Minibinder variants against a Maribacter response regulatory domain

A lone tyrosine marks the site on the target, a response regulatory domain-containing protein from Maribacter. It shares a helix with two isoleucines, beside a set of loops. Every structure here is modelled, and every effect on binding is a prediction rather than a measurement.

Target sequence: MNQNPLVWIIDDDDISKYIIRKNLQQLSITNVVEFSDSLEPLKGITKNIDSVDKLPDIILLDLNMPILDGFEFMEEFKILNKEIAKEIHIYMLTSSLSSNDLVRANSYPEISEYLIKPIAFQSLETIVKNILQN

Starting binder sequence: MSDDRLDELVTFEVVLSNGEVFHAAGIYFKKSGEAEIMASNEKYGLVKLRYKINDPDLDDYELIKAEVVNPDLDLEEMARQAMEAIREALRSR

Predicted structure:
């Protein structure tokens, strides 16, 4: 059982990432990698497609990013995911609950949950507990 | 002075006089003397505010930056509630 899963935070907002990292530290989750854009994590997945130990267990993905937003990330991720020998749990984070965005998020079976920012400690606790139970 | 324990992170609700409720987080960076507030509400979306803190009791603060989509919000009331939440967290340590 992995007690310290690899978590990726993909968000262009330093304060949003800080909040998540500090809450994960309270959960004793320290294996955390942060990205300020969608391109670098996609390159990282491509590079390590055959090295599942270097791929995340959890992705916390901001919807509202410049250049490549969270849905555009998902379009590329779903192609790559067909070749990944590991289940990666994606949680999409948003600044507001738009019905159009919710419907669109539901079209991606890879998205485990669609959550409002700032993410609550209890939400992160639930996410981590779900992964640790596996 | 890079000890993360010098920073205070607190989550709280903001209830504005217009009845709107925001889910919020506040961070006080003791080393730089700044506070960051992130709050969201279904109607107004995400609000981000940054303040310079001029006293240790968080009674004297000034807005450095605001990222707000909807201009109708009472940012001063939001800041007052956030600073009170941070003060309470500091007293609980």
């Amino acid at each position: 059982m992995n007690q310290n899963p690899l978590v990726w935070i993909i968000d262009d907002d330093d304060i949003s990432k800080y909040i998540i990292r500090k809450n994960l530290q309270q959960l004793s989750i320290t294996n955390v990698v942060e990205f300020s854009d969608s391109l670098e994590p996609l390159k990282g997945i491509t590079k390590n497609i055959d090295s599942v130990d270097k791929l995340p267990d959890i992705i916390l993905l901001d919807l509202n990013m410049p250049i490549l937003d969270g849905f555009e990330f998902m379009e590329e991720f779903k192609i790559l995911n067909k070749e990944i020998a590991k289940e990666i749990h994606i949680y999409m984070l948003t600044s507001s609950l738009s019905s159009n965005d919710l419907v669109r998020a539901n079209s991606y079976p890879e998205i485990s949950e669609y959550l409002i920012k700032p993410i609550a400690f209890q939400s992160l606790e639930t996410i981590v507990k779900n992964i640790l139970q596996n | 002075m890079s000890d993360d324990r010098l920073d205070e992170l607190v989550t709280f609700e903001v209830v504005l006089s217009n009845g709107e409720v925001f889910h919020a987080a506040g961070i006080y960076f003791k080393k730089s003397g700044e506070a960051e507030i992130m709050a969201s509400n279904e109607k107004y979306g995400l609000v981000k505010l940054r303040y310079k803190i001029n006293d240790p009791d968080l009674d004297d603060y000034e807005l450095i930056k605001a990222e707000v989509v909807n201009p109708d919000l009472d940012l001063e009331e939001m800041a007052r509630q956030a600073m009170e939440a941070i003060r309470e967290a500091l007293r609980s340590r």

The binder meets the site with four strands. Its Leu9, Ala25, Ile27, Phe29 and Met38 together cover Ile15, Tyr18 and Ile19 of the target helix and the target's loop residue Pro118. Each mutant is compared with the parent sequence, meaning the best design up to that point, and all replacements are in the binder.

The Phe29Leu/Glu42Gln mutant is a poorer predicted binder than the start. In the parent, Phe29 on strand 2 lies against target Ile15 and Tyr18, and the loop residue Glu42 rests on target Leu97. The mutant cannot be placed reliably, so its contacts are unknown and neither replacement can be singled out.

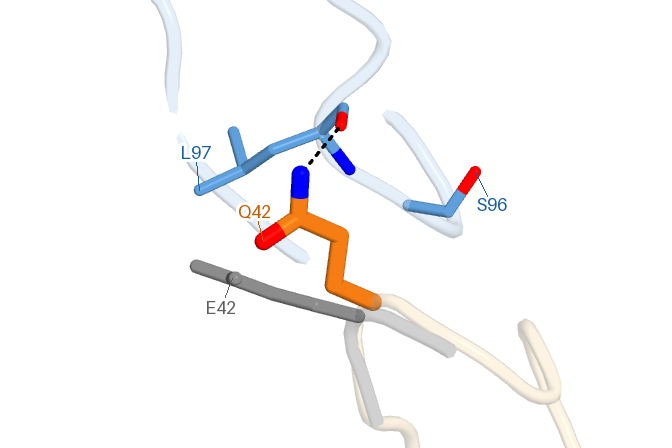
Glu42Gln near target Ser96 and Leu97, with the old side chain gray, the new one orange and target residues blue. Each close-up shows one of several predicted models, with close polar atoms joined by dashes; the text follows the consensus of the predictions, so the two can differ.

With Glu36Tyr, predicted binding is stronger. Both side chains at this strand 3 position contact target Ile15, and an aromatic ring is probably a better neighbor for that nonpolar side chain than a carboxylate. Tyr36 enters the parent sequence.

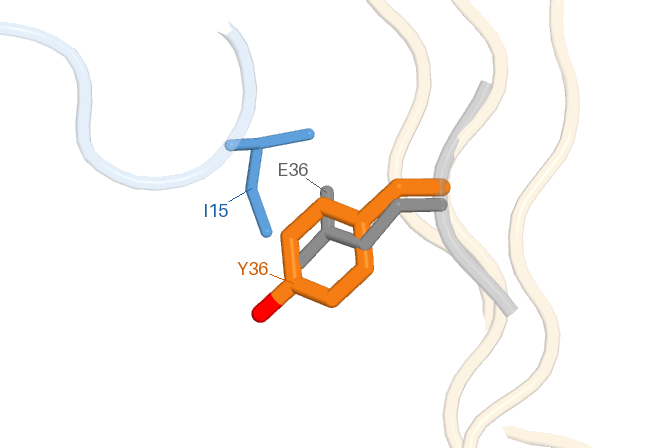
Glu36Tyr beside target Ile15.

Thr11Glu gives a large predicted gain. Threonine on strand 1 has no lasting contact with the target, whereas glutamate lies against target Ala120 and hydrogen bonds to the backbone of target Phe121. The longer side chain seems to bring an acceptor to a backbone NH that threonine cannot reach. Glu11 is carried forward with Tyr36.

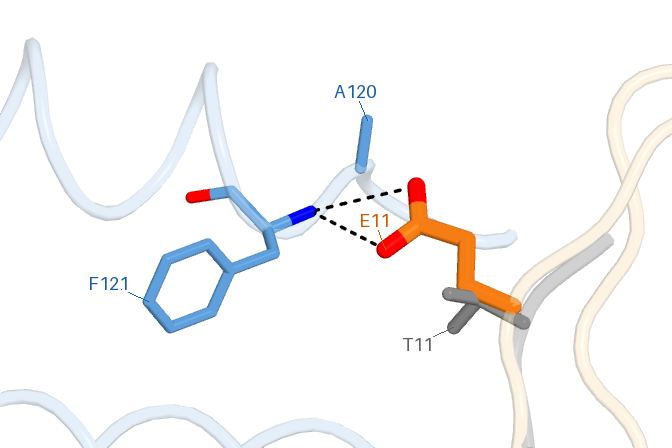
Thr11Glu with target Ala120 and Phe121.

Asp3Thr leaves predicted binding about the same. Neither side chain at this loop position engages the target consistently, which likely explains the indifference. The parent keeps Asp3.

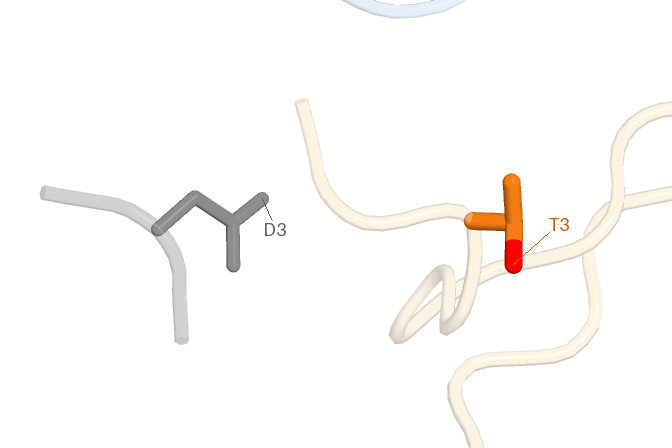
Asp3Thr, with the old binder overlaid on the new pose and no target residue near enough to draw.

His23Gln/Ala35Leu is computed to be roughly neutral. Binder His23 on strand 2 rests on target Ala120, while glutamine only grazes target Pro118. Position 35 on strand 3 stays out of contact. Elsewhere, binder Asp7 settles against target Lys22 and binder Met38 leaves target Ile15. Neither replacement is kept.

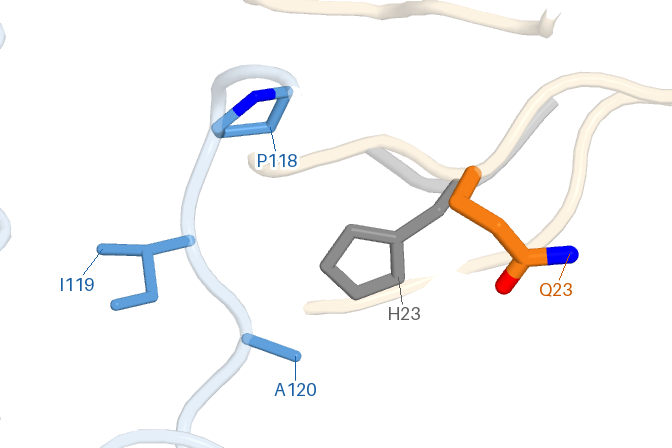
His23Gln near target Pro118, Ile119 and Ala120.

Ser40Gln is predicted to weaken binding. Serine on strand 3 sits against target Ile116 and hydrogen bonds to the backbone of target Lys117. Glutamine touches both, plus target Pro118, but lacks that bond. Binder Phe29 and Met38 also lose target Ile15, and binder His23 loses target Ala120, suggesting that the larger side chain disturbs how the sheet sits.

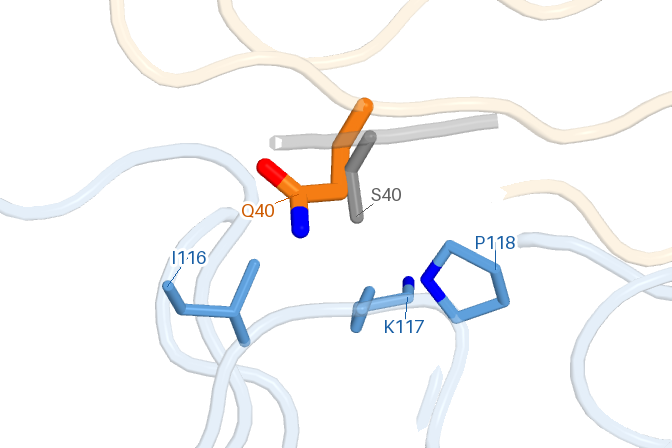
Ser40Gln with target Ile116, Lys117 and Pro118.

For Met38Asn, predicted binding is much weaker. From strand 3, methionine spans target Ile15, Ser16, Ile19 and Pro118, linking the helix to the loop. Asparagine reaches only the last two. A short polar amide probably leaves this largely hydrophobic patch underfilled and is costly to bury.

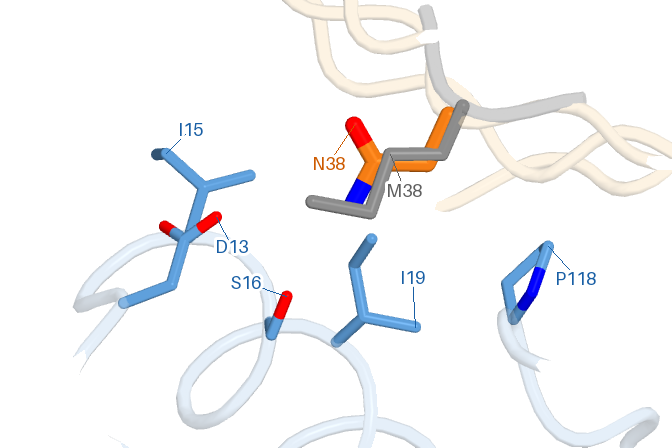
Met38Asn among target Asp13, Ile15, Ser16, Ile19 and Pro118.

Ile27Trp/Leu46Val brings a large predicted loss. In the parent, Ile27 on strand 2 contacts target Tyr18 and Ile19. Leu46 on strand 4 lies against target Ser95 and Lys117 and shares a main-chain hydrogen bond with that serine. Tryptophan could crowd the helix, or valine could fall short of the loops, but the mutant has no dependable bound structure to settle the matter.

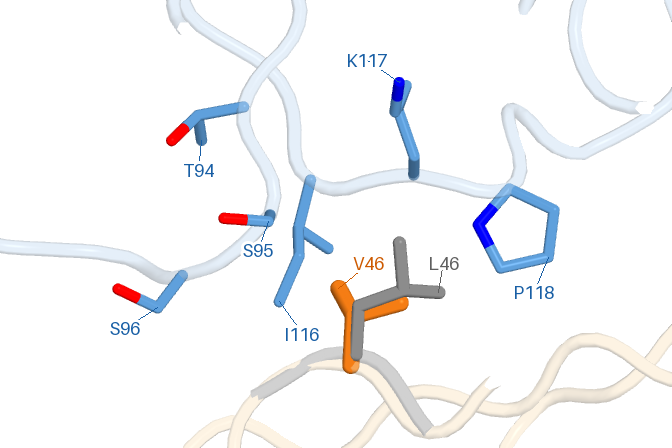
Leu46Val, overlaid on the earlier design's pose, near target Ser95, Ser96, Ile116 and Lys117.

Leu9Val makes little difference to predicted binding. The smaller hydrophobic side chain on strand 1 still reaches target Ile19 and Lys22, which may be why it is tolerated. Binder Asp7 loses its salt bridge to target Lys22 and gains a backbone hydrogen bond with target Tyr18. The parent sequence is unchanged.

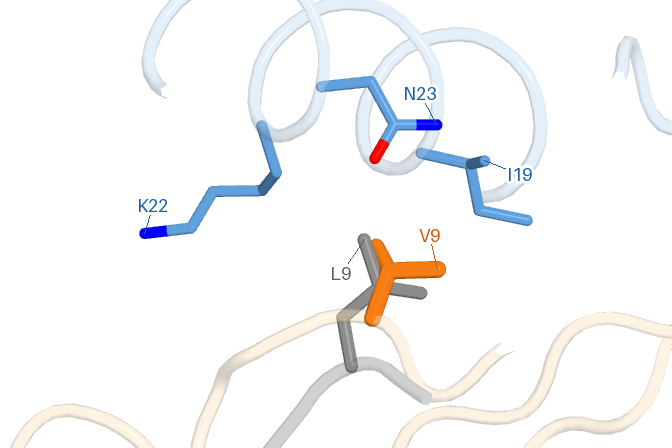
Leu9Val beside target Ile19, Lys22 and Asn23.

The Phe29Tyr mutant is predicted to bind about as well as the parent. Phenylalanine contacts target Ile15 and Tyr18, while tyrosine only brushes that isoleucine. The contacts do not explain why this costs so little. Phe29 stays.

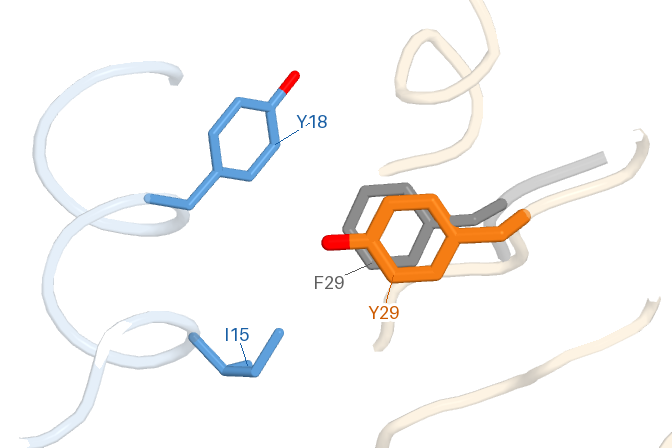
Phe29Tyr with target Ile15 and Tyr18.

Lys48Asn is computed to be unfavorable. Lysine on strand 4 forms a salt bridge with target Asp13, and asparagine substitutes a hydrogen bond. A neutral amide is presumably a poorer partner for the carboxylate, and a new contact between binder His23 and target Pro118 does not compensate.

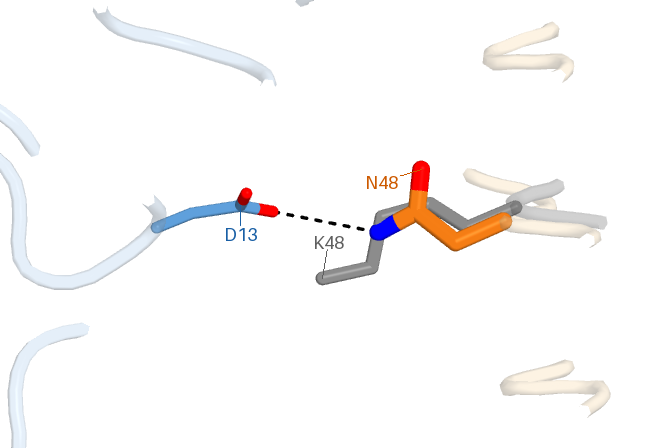
Lys48Asn next to target Asp13.

Leu9Tyr/Tyr36Met is a far poorer predicted binder. Tyr9 keeps target Ile19 but trades target Lys22 for target Asn23, to which it hydrogen bonds. Met36 still touches target Ile15. Contacts shift across the sheet: binder His23 moves from target Ala120 to Pro118, binder Phe29 loses target Ile15, and binder Ser40 loses target Ile116. Either replacement, or both, could be responsible.

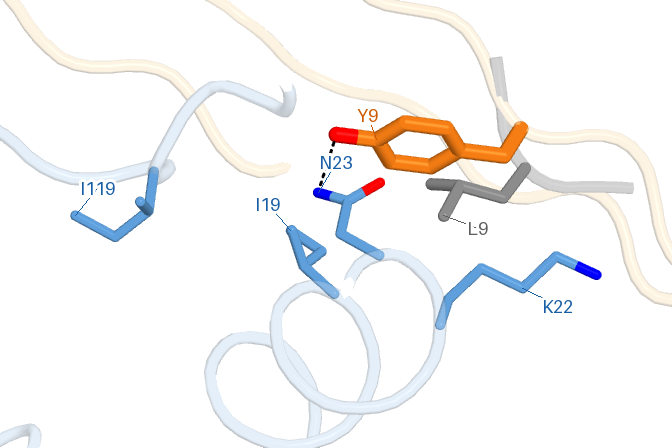
Leu9Tyr among target Ile19, Lys22, Asn23 and Ile119.

His23Glu has essentially no predicted effect on binding. Like glutamine, glutamate gives up target Ala120 for a glancing contact with target Pro118, and binder Met38 again loses target Ile15. The histidine's contact appears to contribute little, though it remains in the parent.

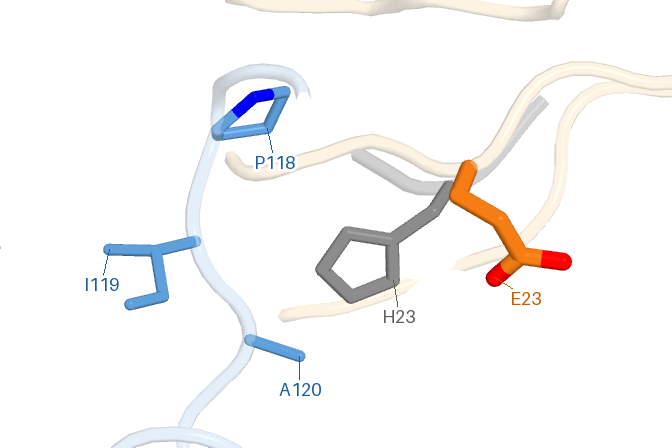
His23Glu near target Pro118, Ile119 and Ala120.

Glu11Phe/Gly45Tyr is predicted to weaken binding greatly. Phenylalanine cannot make the hydrogen bond that Glu11 forms with the backbone of target Phe121. Gly45 on strand 4 skims target Ser95, Ser96 and Ile116, where a ring may not fit. Both explanations are tentative, since the replacements come together and the mutant's placement is uncertain.

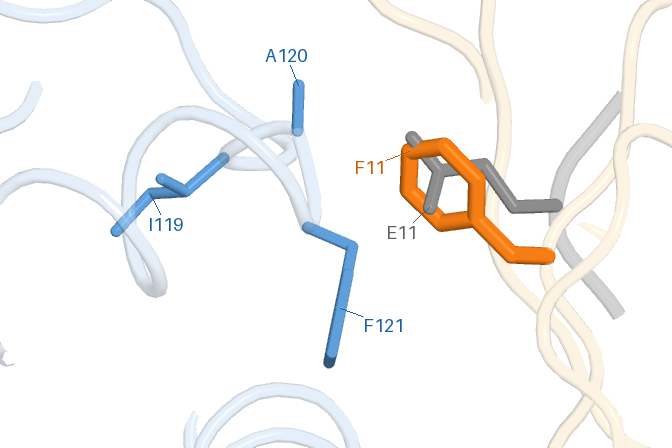
Glu11Phe with target Ile119, Ala120 and Phe121.

Leu9His produces a predicted loss. Histidine keeps target Lys22 but no longer covers target Ile19. Both it and binder Glu11 gain hydrogen bonds to target Asn23, while binder Asp7 loses its hydrogen bond to target Tyr18 and its salt bridge to target Lys22. Nonpolar packing at position 9 seems to be worth more than an added polar bond.

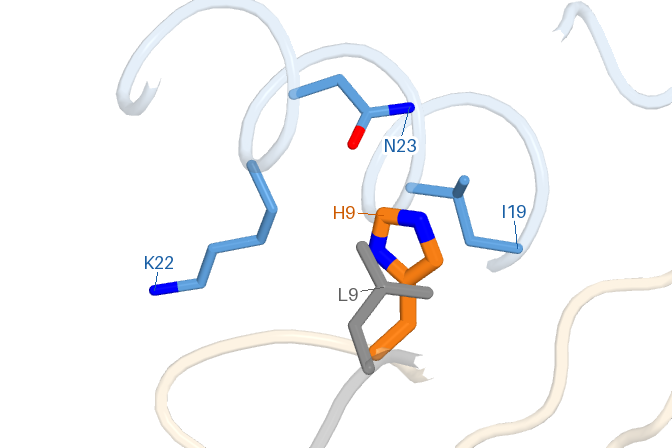
Leu9His beside target Ile19, Lys22 and Asn23.

Leu9Phe/Ile27Val is a better predicted binder. Phe9 retains target Ile19 and Lys22 and extends to target Asn23, while Val27 keeps target Tyr18 and withdraws from target Ile19. Binder Glu11 adds a hydrogen bond to target Asn23, and binder Lys48 comes near the like charge of target Lys117. The smaller valine may make room for the ring on the neighboring strand, but neither replacement is tested alone. Both join the parent sequence.

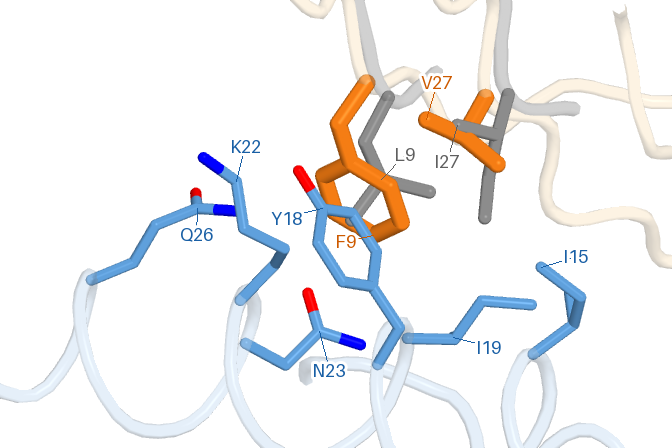
Leu9Phe/Ile27Val with target Ile15, Tyr18, Ile19, Lys22, Asn23 and Gln26.

Asn41Arg is computed to be strongly unfavorable. Either side chain at this strand 3 position has only marginal contact with target Ile116. Binder His23 gains target Pro118, and binder Lys48 is no longer close to target Lys117. These contacts do not account for the loss.

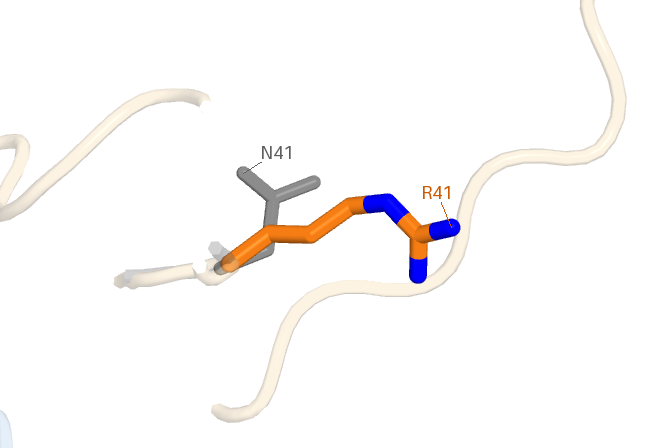
Asn41Arg, with no target residue close enough to be shown.

With Ser40Asn, predicted binding is far weaker. Asparagine keeps serine's contact with target Ile116 and its hydrogen bond to the target Lys117 backbone, and adds another to the target Ser95 backbone. However, binder Asp7 loses its packing against target Tyr18 and its salt bridge with target Lys22, and binder His23 leaves target Ala120. As with glutamine, extra bulk here seems to be paid for elsewhere in the interface.

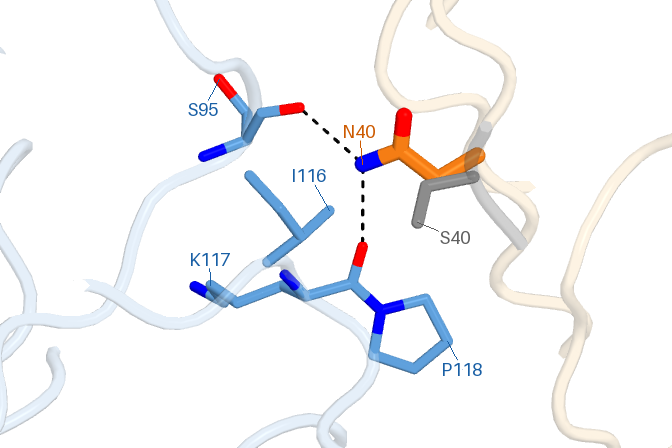
Ser40Asn among target Ser95, Ile116, Lys117 and Pro118.

The best design of the series carries Leu9Phe/Thr11Glu/Ile27Val/Glu36Tyr. It is a far better predicted binder than the start, and its interface is modelled with confidence.

Final binder sequence: MSDDRLDEFVEFEVVLSNGEVFHAAGVYFKKSGEAYIMASNEKYGLVKLRYKINDPDLDDYELIKAEVVNPDLDLEEMARQAMEAIREALRSR

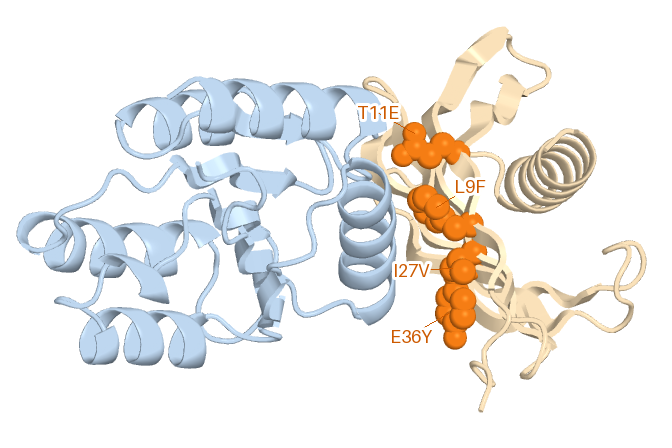
The final complex, with the target pale blue, the binder pale orange and the side chains that differ from the start as orange spheres.

Against this target, the predictions favor a sheet that lays nonpolar surface over the helix. That means a long hydrophobic side chain at binder position 38, spanning target Ile19 and Pro118, and tyrosine over glutamate at 36, against target Ile15. Position 9 does best with a nonpolar residue, and Phe9 with Val27 is the best pairing tried. Binder positions 3 and 23 tolerate the replacements tested, and 29 accepts either phenylalanine or tyrosine.

Around that center, the predictions favor three polar anchors: Glu11 reaching the backbone of target Phe121, a small Ser40 bonded to the backbone of target Lys117, and a positive Lys48 paired with target Asp13. They argue against a short polar residue at 38, larger amides at 40, histidine at 9, arginine at 41 and a neutral amide at 48. Bulky rings at 11, 27 and 45, and tyrosine at 9, also call for caution, although each appears only in a double mutant.